The target was a pyrin domain-containing protein from Cyprinoidei, and the sequence used may be only one domain of it.

Target sequence: MAFVSEHLLAALDDLDTDKLKRFKWHLKNHYCVSSAALEKADAPDTVDLMRKRFGPEEAVKIMVEILRKMNQNHVAEQLEDKHKQGQAECSTTDPAPDGAESKPIEGKLSVQRNTNII

Starting binder sequence: NKSDRKLIRIFKRYIKYAKKLVKNGGDKDFFDLLERVIIRRAKGNPKLAKKFLKKLKELKKKLK

Structure prediction before any mutation:
Amino acid sequence: MAFVSEHLLAALDDLDTDKLKRFKWHLKNHYCVSSAALEKADAPDTVDLMRKRFGPEEAVKIMVEILRKMNQNHVAEQLEDKHKQGQAECSTTDPAPDGAESKPIEGKLSVQRNTNII
Amino acid sequence: NKSDRKLIRIFKRYIKYAKKLVKNGGDKDFFDLLERVIIRRAKGNPKLAKKFLKKLKELKKKLK
Repeated sequence: MAFVSEHLLAALDDLDTDKLKRFKWHLKNHYCVSSAALEKADAPDTVDLMRKRFGPEEAVKIMVEILRKMNQNHVAEQLEDKHKQGQAECSTTDPAPDGAESKPIEGKLSVQRNTNII
Repeated sequence: NKSDRKLIRIFKRYIKYAKKLVKNGGDKDFFDLLERVIIRRAKGNPKLAKKFLKKLKELKKKLK
């Protein structure tokens, strides 16, 4: 999930000082982040806080939501697009409903897993 | 130039936060993230990248 945090940081670094202040205001007022945590926070401080407090996936959703409220739709779209690209590249398990609904009992390399059943 | 001034401001904020991580016993993963972003964003100015990467690596040693 390191790539998710890079995209979060890139998005906030594209905001000027006034827009970053507005972004932090939304975190304080709508997502219950303390003023003390954000008072002297720059972009990296804010990203690190968001990924630790909300987790990387929820942090993306929250950042996109705030950016859209701020009319930063271009930045929000870029973040969403890069995040979806990262998920697609990291999705090596077939999300299609094949083999996932029944545990691999003795299909391929499942011998160790079958011994764990008992 | 104007692009380089923006990057300098951004990277100074990274150093400022990295110092907080050292002081507070922060996490090596975020150091690695900052380094990767500097490399990516300063591809057109390798001297700027080297300057800030050196500062981060020196700070990273203090985590231990």

Every structure and every effect on binding described here was computed, taken from the interface scoring of a structure prediction model and not from any measurement.

The first variant, Ile10→Tyr/Lys16→Arg, was predicted to be harmless, scoring about level with the starting design, which was therefore kept. Both residues lie on the binder's first helix. Ile10 had packed against the target's Asp13; Tyr10 kept that contact and added a hydrogen bond to the Asp13 backbone. Arg16 preserved the salt bridge that Lys16 had made with the target's Asp42, as expected when one basic side chain takes the place of another. Elsewhere, the binder's Lys6 lost its salt bridge with the target's Asp14, which may have offset the gain.

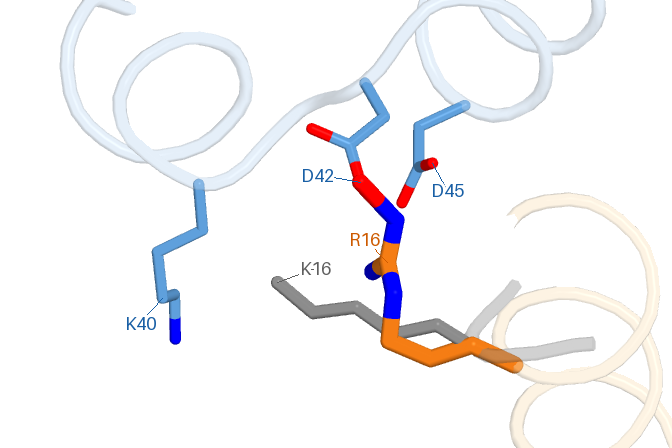
Close-up of Lys16→Arg, with the old side chain in gray, the new one in orange and the target's Lys40, Asp42 and Asp45 in blue. The close-ups each come from a single predicted structure, whose polar contacts are dashed; the text counts only contacts that most of the models share.

Arg13→Phe/Phe30→Gln/Arg36→Ile was a far poorer predicted binder than the starting design, which remained the best. Arg13, on helix 1, had packed against the target's Asp42 and Pro44. On helix 2, Phe30 had covered Pro44, Asp48 and Arg51, while Arg36 had held Glu6 through a salt bridge. The model could not place the variant reliably, so its new contacts cannot be read. Two positive charges facing an acidic surface were lost, which probably hurt, but the three replacements cannot be separated.

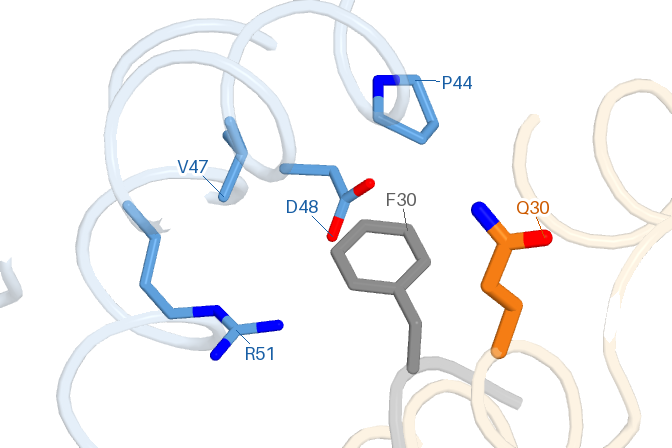
Close-up of Phe30→Gln, with the target's Pro44, Val47, Asp48 and Arg51.

With Lys16→Arg/Leu33→Val/Arg41→Lys, predicted binding was stronger than for the starting design, and all three replacements were carried forward. Arg16 again kept the salt bridge with the target's Asp42. Val33, on helix 2, still packed on Ser5 and Glu6, as the larger Leu33 had. Lys41, also on helix 2, bridged to Asp13 alone, where Arg41 had reached both Asp13 and Asp14. The binder's Lys6 lost its salt bridge with Asp14, and Phe30 its packing on Arg51. Since contacts were, if anything, fewer, they do not explain the improvement, nor can it be assigned to one replacement.

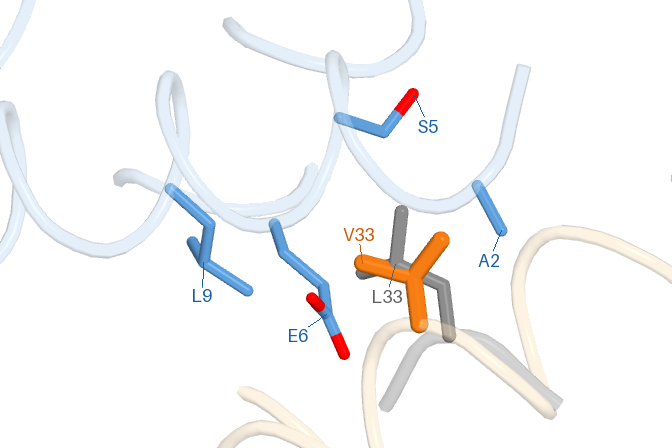
Close-up of Leu33→Val, with the target's Ala2, Ser5, Glu6 and Leu9.

Arg16→Ala/Phe30→Trp/Val33→Arg was inferior by the score, and by a wide margin; the best design so far was retained. In that design Arg16 formed a salt bridge with the target's Asp42, Phe30 lay over Pro44, Val47 and Asp48, and Val33 packed on Ser5 and Glu6. The variant's own arrangement was too uncertain to interpret. Alanine cannot carry the charge that had paired with Asp42, a likely part of the loss, though the bulkier Trp30 and the charged Arg33 were tested at the same time.

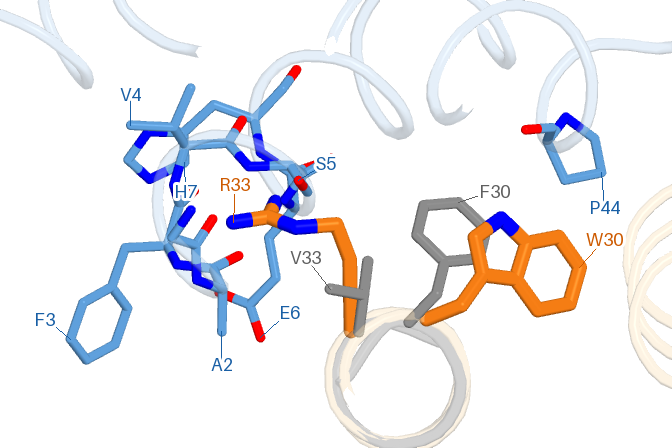
Close-up of Phe30→Trp and Val33→Arg, the variant laid onto the earlier design's pose, with target residues Met1 to His7 and Pro44.

Tyr17→Phe, made alone, was predicted to weaken binding, and Tyr17 stayed in the best design so far. This helix 1 residue packed on the target's Pro44, Asp45 and Asp48 and formed a hydrogen bond with Asp48. Phe17 kept all the packing but, having no hydroxyl group, lost the hydrogen bond. The two side chains are otherwise alike, so that lost polar contact with an acidic residue is the likeliest reason for the decline.

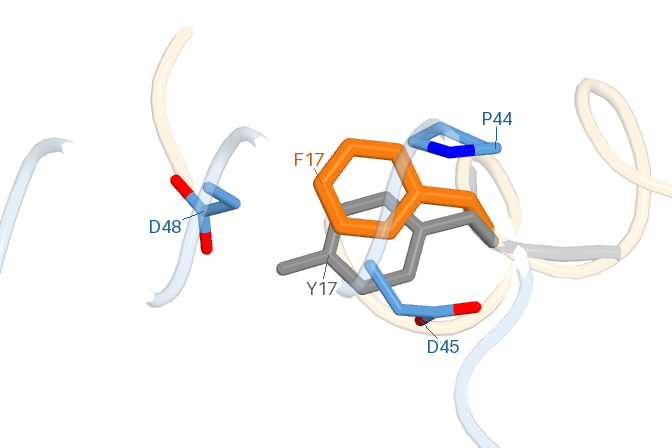
Close-up of Tyr17→Phe, with the target's Pro44, Asp45 and Asp48.

Ile10→Lys, another single replacement, gave a poorer predicted binder than the best design so far, which did not change. Lys10 still packed against the target's Asp13, and a positive charge beside an aspartate might have been expected to help. However, the binder's Lys41 lost its own salt bridge with Asp13. One inference is that the two lysines competed for the same acidic residue, so that the new charge brought little that was not already there.

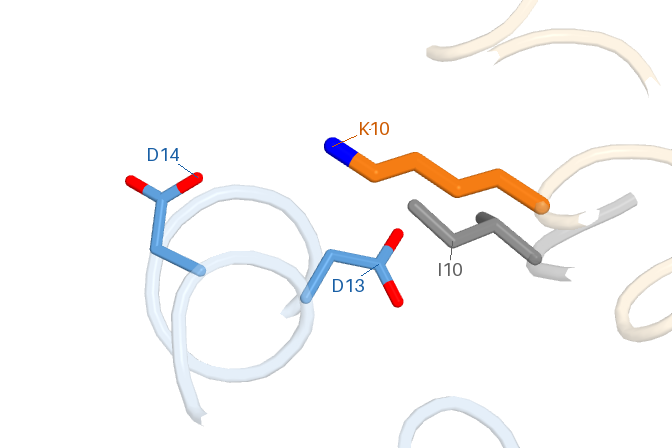
Close-up of Ile10→Lys, with the target's Asp13 and Asp14.

In the case of Arg13→Val/Leu34→His, predicted binding was much weaker, and the best design so far stood. Arg13 had packed on the target's Asp42 from helix 1, whereas Leu34, on helix 2, had made only slight contact with Leu9 and Pro44. The model gave no dependable placement for the variant. Valine removed a positive charge next to an aspartate and histidine put a more polar side chain near two nonpolar residues; either could have contributed, and the pair does not show which mattered more.

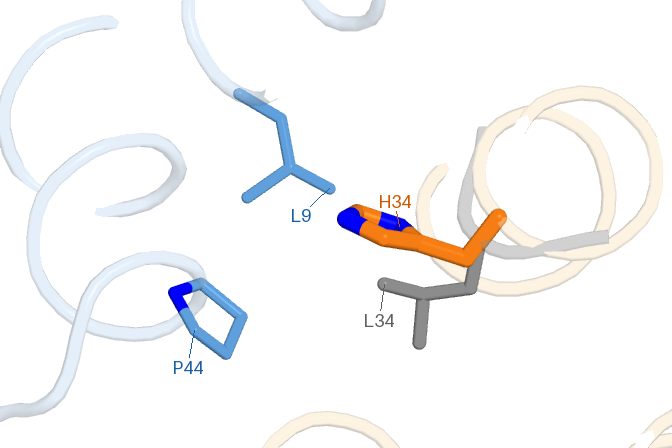
Close-up of Leu34→His, the variant laid onto the earlier design's pose, with the target's Leu9 and Pro44.

Lys2→Met/Phe30→Tyr was predicted to strengthen binding, and both replacements entered the best design so far. Lys2, in the loop before helix 1, had no lasting contact with the target, and Met2 only grazed Asp14. Tyr30 kept the packing of Phe30 on Pro44, Val47 and Asp48, added Arg51, and formed a hydrogen bond to the backbone of Pro44. An aromatic ring that also offers a hydroxyl group seems well suited to this mixed patch, although the effect of Met2 was not tested separately.

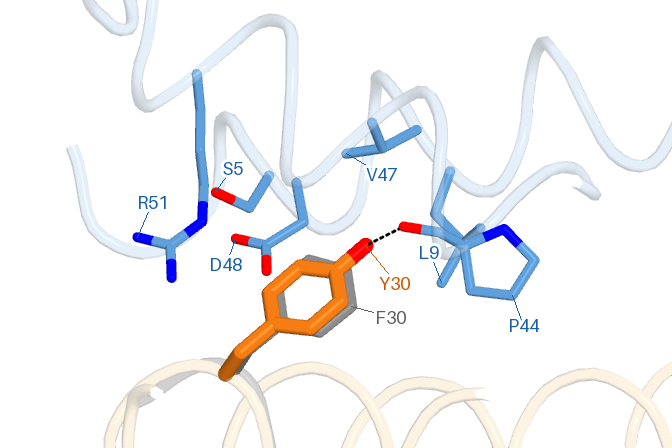
Close-up of Phe30→Tyr, with the target's Ser5, Leu9, Pro44, Val47, Asp48 and Arg51.

Asp29→Glu/Asn45→Arg was a better predicted binder than the best design so far, and it was kept. Neither position, one on helix 2 and the other in a loop, had a steady contact with the target before or after. The binder's Arg13 even lost its packing on Pro44, and Tyr30 its packing on Arg51. The contacts therefore leave the gain unexplained. Arg45 did add a positive charge to a binder facing a largely acidic surface, but a long-range benefit from it is only a possibility.

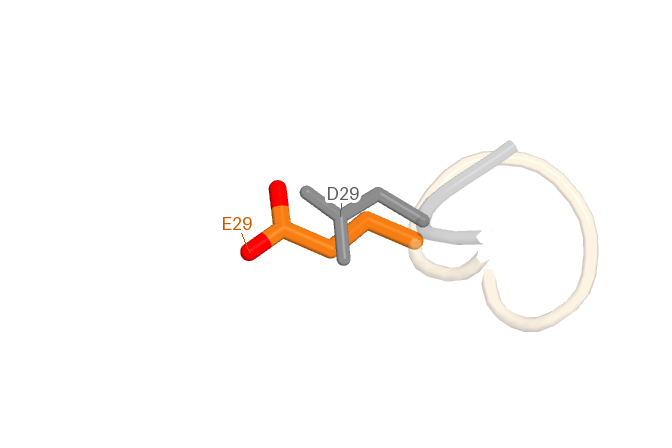
Close-up of Asp29→Glu, where no target residue is close enough to be drawn.

Tyr17→Phe/Val37→Ser was far inferior by the score to the best design so far, which was left as it was. Phe17 retained its packing on the target's Pro44, Asp45 and Asp48 but again lost the hydrogen bond to Asp48. On helix 2, Val37 had packed on Glu6 and Leu9; Ser37 made only light contact with Leu9. Ile10 also came away from Asp13, and Tyr30 from Asp48. The missing hydroxyl at position 17 fits the result, but this pairing leaves the contribution of Ser37 open.

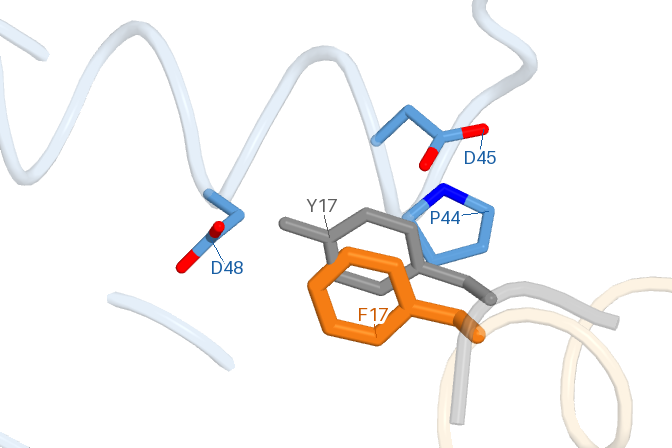
Close-up of Tyr17→Phe, with the target's Pro44, Asp45 and Asp48.

Tyr14→Met/Tyr17→Val was predicted to be very harmful, and both tyrosines remained in the best design so far. Tyr14 had packed on the target's Leu9, Asp13 and Pro44 and formed a hydrogen bond with Asp13; one helical turn along, Tyr17 had combined packing with its hydrogen bond to Asp48. No trustworthy pose was obtained for the variant. Neither methionine nor valine has an aromatic ring or a hydroxyl group, so both kinds of interaction were probably compromised.

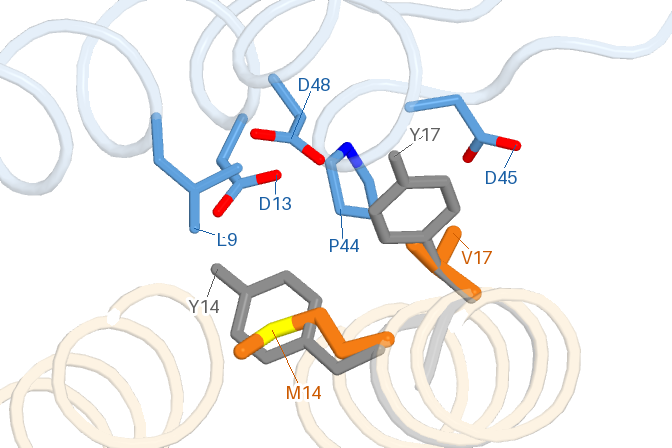
Close-up of Tyr14→Met and Tyr17→Val, the variant laid onto the earlier design's pose, with the target's Leu9, Asp13, Pro44, Asp45 and Asp48.

For Ile15→Val/Tyr17→Phe, predicted binding was far weaker, and the best design so far was unchanged. Ile15, on helix 1, made no steady contact with the target, and neither did Val15. Phe17 kept its packing and lost the hydrogen bond with Asp48. Tyr30 gained a hydrogen bond to the Asp48 backbone but gave up its packing on Pro44. The loss at position 17 is a plausible cause, though an effect of Val15 on the binder's own fold cannot be excluded.

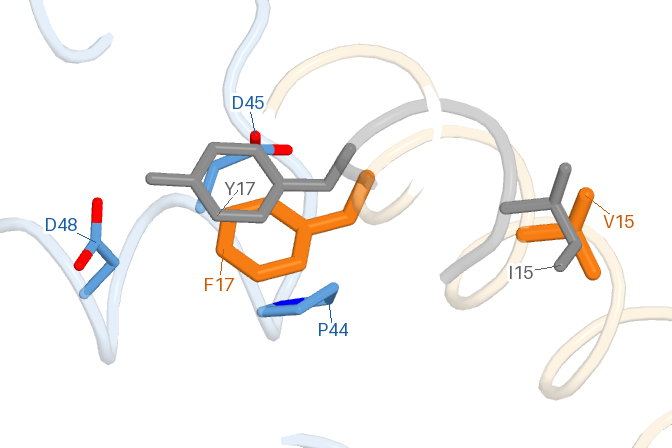
Close-up of Ile15→Val and Tyr17→Phe, with the target's Pro44, Asp45 and Asp48.

Tyr30→Met, tested alone, was a poorer predicted binder, so Tyr30 was kept. The tyrosine had packed on the target's Pro44, Val47 and Asp48 and held the Pro44 backbone with a hydrogen bond; Met30 packed on Asp48 only. A new salt bridge between the binder's Glu29 and the target's Arg51 did not make up the difference. Methionine is nonpolar and flexible, and it probably could not replace the combination of ring and hydroxyl.

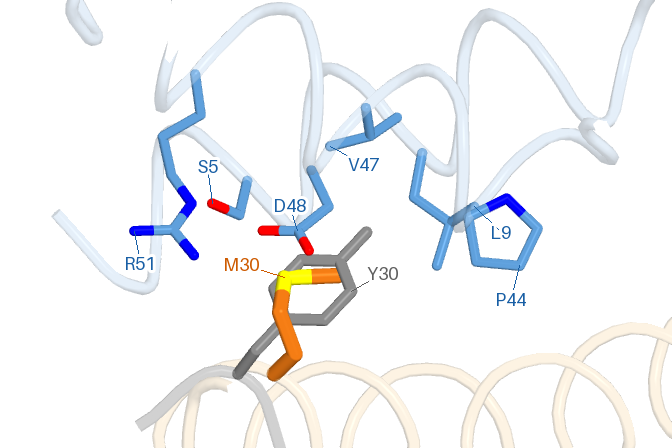
Close-up of Tyr30→Met, with the target's Ser5, Leu9, Pro44, Val47, Asp48 and Arg51.

Tyr17→Phe, now made alone on the updated best design, was predicted to be strongly harmful, and Tyr17 was retained. The local change matched the earlier one: packing on the target's Pro44, Asp45 and Asp48 survived, while the hydrogen bond to Asp48 did not. Tyr30 also lost its packing on Val47. With no other replacement present, the result again points to the hydroxyl group, although the contacts do not show why the penalty was larger in this background.

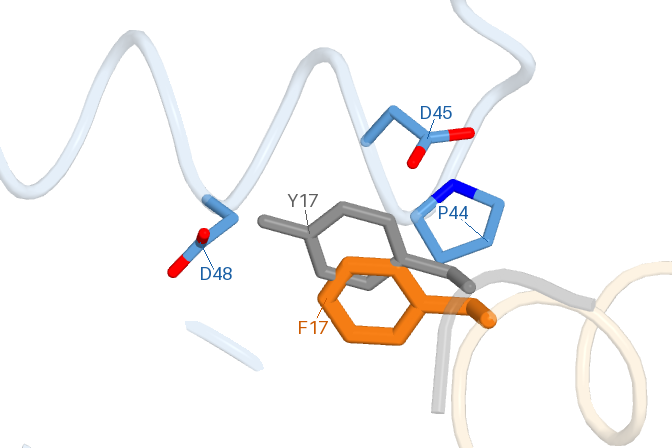
Close-up of Tyr17→Phe, with the target's Pro44, Asp45 and Asp48.

Val37→Ser, as a single replacement, was superior by the score and became part of the best design so far. Val37 had packed on the target's Glu6 and Leu9, whereas Ser37 touched both only lightly. Nearby, Arg36 gained packing on Phe3, but Arg40 lost a salt bridge with Glu6. A small polar side chain may be more comfortable than valine beside the charged Glu6, yet the changes in contact are mixed and do not fully account for the gain.

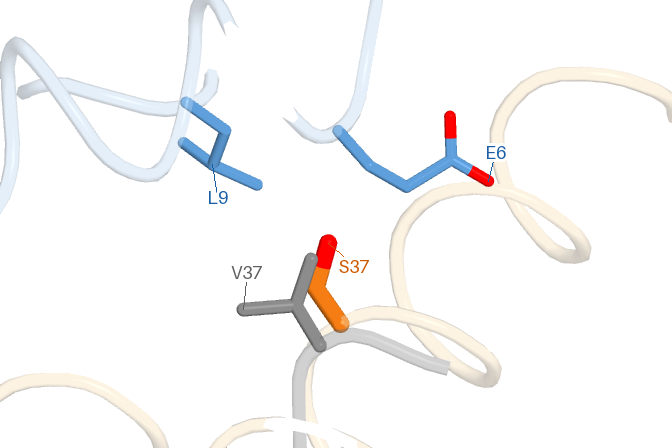
Close-up of Val37→Ser, with the target's Glu6 and Leu9.

Arg13→Gln/Tyr17→Phe was predicted to weaken binding, and neither replacement was kept. Gln13 still packed on the target's Asp42 but no longer carried a positive charge, and Phe17 once more kept its packing without the hydrogen bond to Asp48. Arg40 regained its salt bridge with Glu6, while Arg36 lost its packing on Phe3. The loss at position 17 agrees with the single replacements there; how much Gln13 added cannot be told.

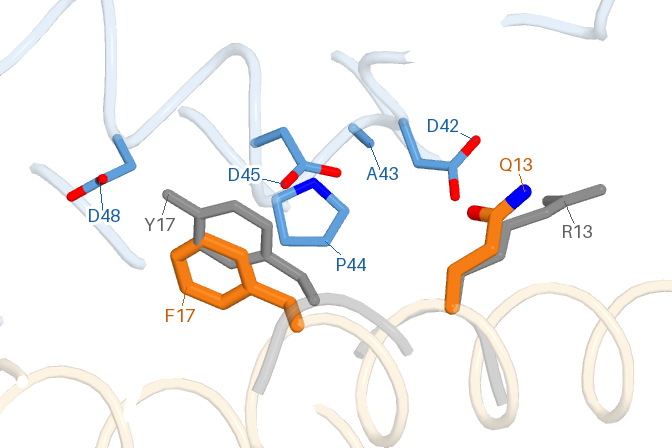
Close-up of Arg13→Gln and Tyr17→Phe, with the target's Asp42, Ala43, Pro44, Asp45 and Asp48.

Met2→Arg/Ile10→Phe/Lys41→Leu was a much poorer predicted binder, leaving the best design so far in place. Arg2 lost even the faint contact of Met2 with the target's Asp13 and Asp14. Phe10 still packed on Asp13, but Leu41 made no steady contact where Lys41 had packed on Asp13 and formed a salt bridge with it. Tyr14 lost its packing on Asp13 too, and Arg36 gained a hydrogen bond to the Ala2 backbone. An uncharged side chain at position 41 cannot pair with Asp13, which is one probable contributor among three.

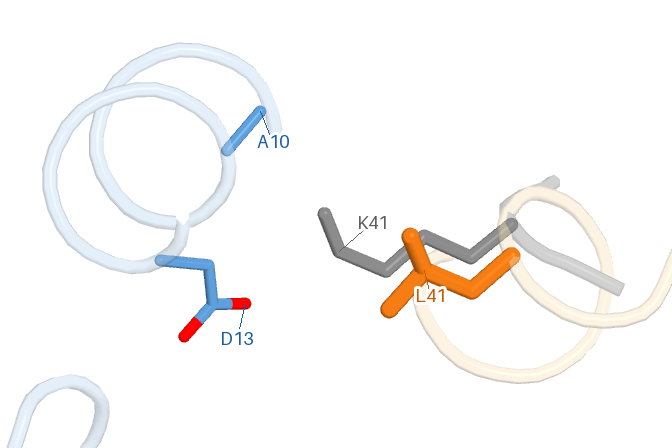
Close-up of Lys41→Leu, with the target's Ala10 and Asp13.

Arg16→Lys/Tyr30→Arg was inferior by the score, and the best design so far was not altered. Lys16 maintained the salt bridge with the target's Asp42. Arg30 gained a salt bridge with Asp48 but lost the packing on Pro44 and Val47 and the hydrogen bond to the Pro44 backbone, and it lay close to the like-charged Arg51. Asp27, in the loop between the helices, lost its salt bridge with that arginine, while Arg40 gained one with Glu6. Repulsion from Arg51 may have contributed to the poorer result.

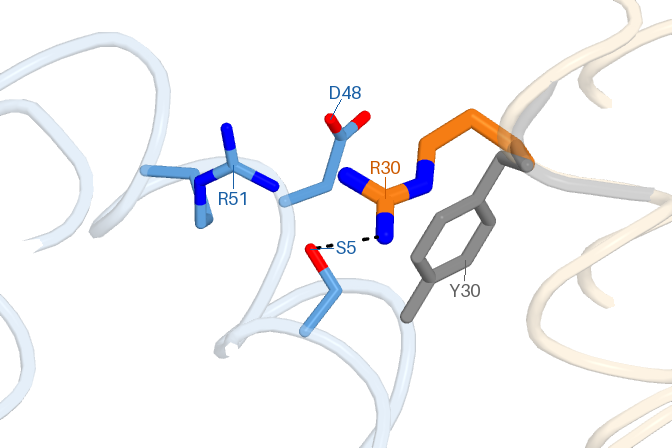
Close-up of Tyr30→Arg, the old binder laid onto the new pose, with the target's Ser5, Asp48 and Arg51.

Asp27→Glu/Tyr30→Trp/Leu34→Tyr was predicted to weaken binding greatly, and the best design so far was kept. Glu27 held its salt bridge with the target's Arg51 and added Lys52, though it remained near the like-charged Asp48. Trp30 gained packing on Leu9 and a hydrogen bond with Asp48, but lost Arg51 and the hydrogen bond to the Pro44 backbone. Tyr34 packed more fully on Leu9 and Pro44 than Leu34 had. Elsewhere, Arg16 lost its salt bridge with Asp42, and Tyr14 its packing on Pro44. The added bulk on helix 2 may have disturbed these helix 1 contacts.

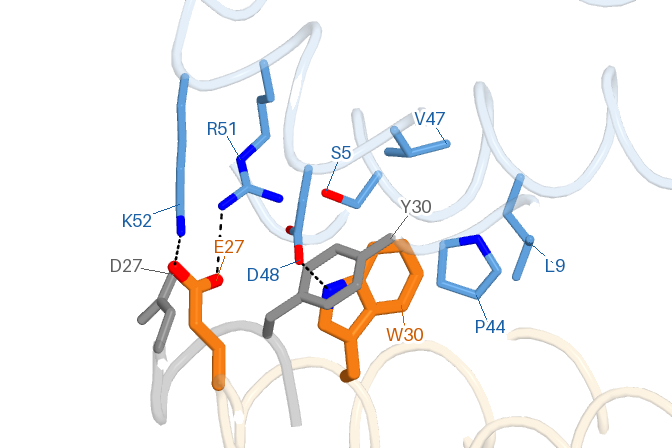
Close-up of Asp27→Glu and Tyr30→Trp, with the target's Ser5, Leu9, Pro44, Val47, Asp48, Arg51 and Lys52.

The overall best was thus the design completed by Val37→Ser, a far stronger predicted binder than the starting design. It carried Lys2→Met, Lys16→Arg, Asp29→Glu, Phe30→Tyr, Leu33→Val, Val37→Ser, Arg41→Lys and Asn45→Arg.

Final binder sequence: NMSDRKLIRIFKRYIRYAKKLVKNGGDKEYFDVLERSIIRKAKGRPKLAKKFLKKLKELKKKLK

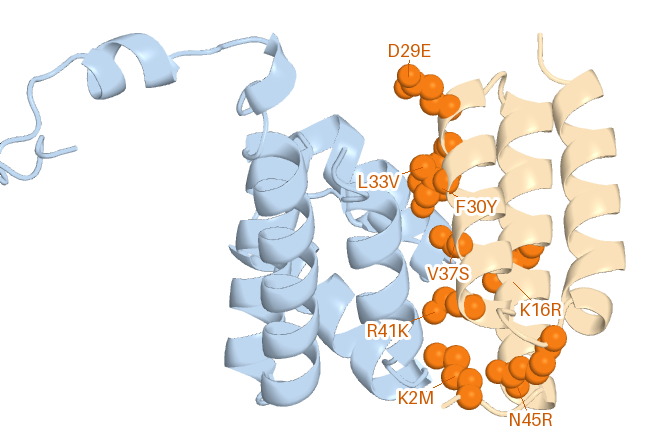
The whole final complex, with the target in pale blue, the binder in pale orange and the side chains that differ from the start shown as orange spheres.

Taken together, the predictions favored a binder that offers this target basic and tyrosine side chains, matched to an acidic surface interrupted by Pro44, Leu9 and Val47. The clearest requirement was tyrosine at position 17: phenylalanine was poorer both times it was tested alone, despite unchanged packing, so a ring without the hydrogen bond to Asp48 was not enough. Position 30 also favored tyrosine. Methionine alone was poorer there, and glutamine, tryptophan and arginine appeared only in variants that declined, always with other replacements. Tyr14 probably plays a similar role against Leu9, Asp13 and Pro44, but it was changed only together with Tyr17.

Positive charge appeared useful at positions 13 and 16, facing Asp42, at 36, facing Glu6, and at 41, facing Asp13. Every variant that removed one of these charges scored worse, but none did so in isolation. Charge was not helpful everywhere: lysine at position 10 was poorer than isoleucine. The small side chains Val33 and Ser37 suited the stretch near Ser5, Glu6 and Leu9, with only the serine supported by a replacement made alone. What the predictions advise against is stripping the hydroxyl from Tyr17, trading Tyr30 for a flexible nonpolar side chain, and neutralizing the basic residues that face the target's acids. The gain that came with Glu29 and Arg45, which touched nothing on the target, is a reminder that contacts alone do not account for every predicted improvement.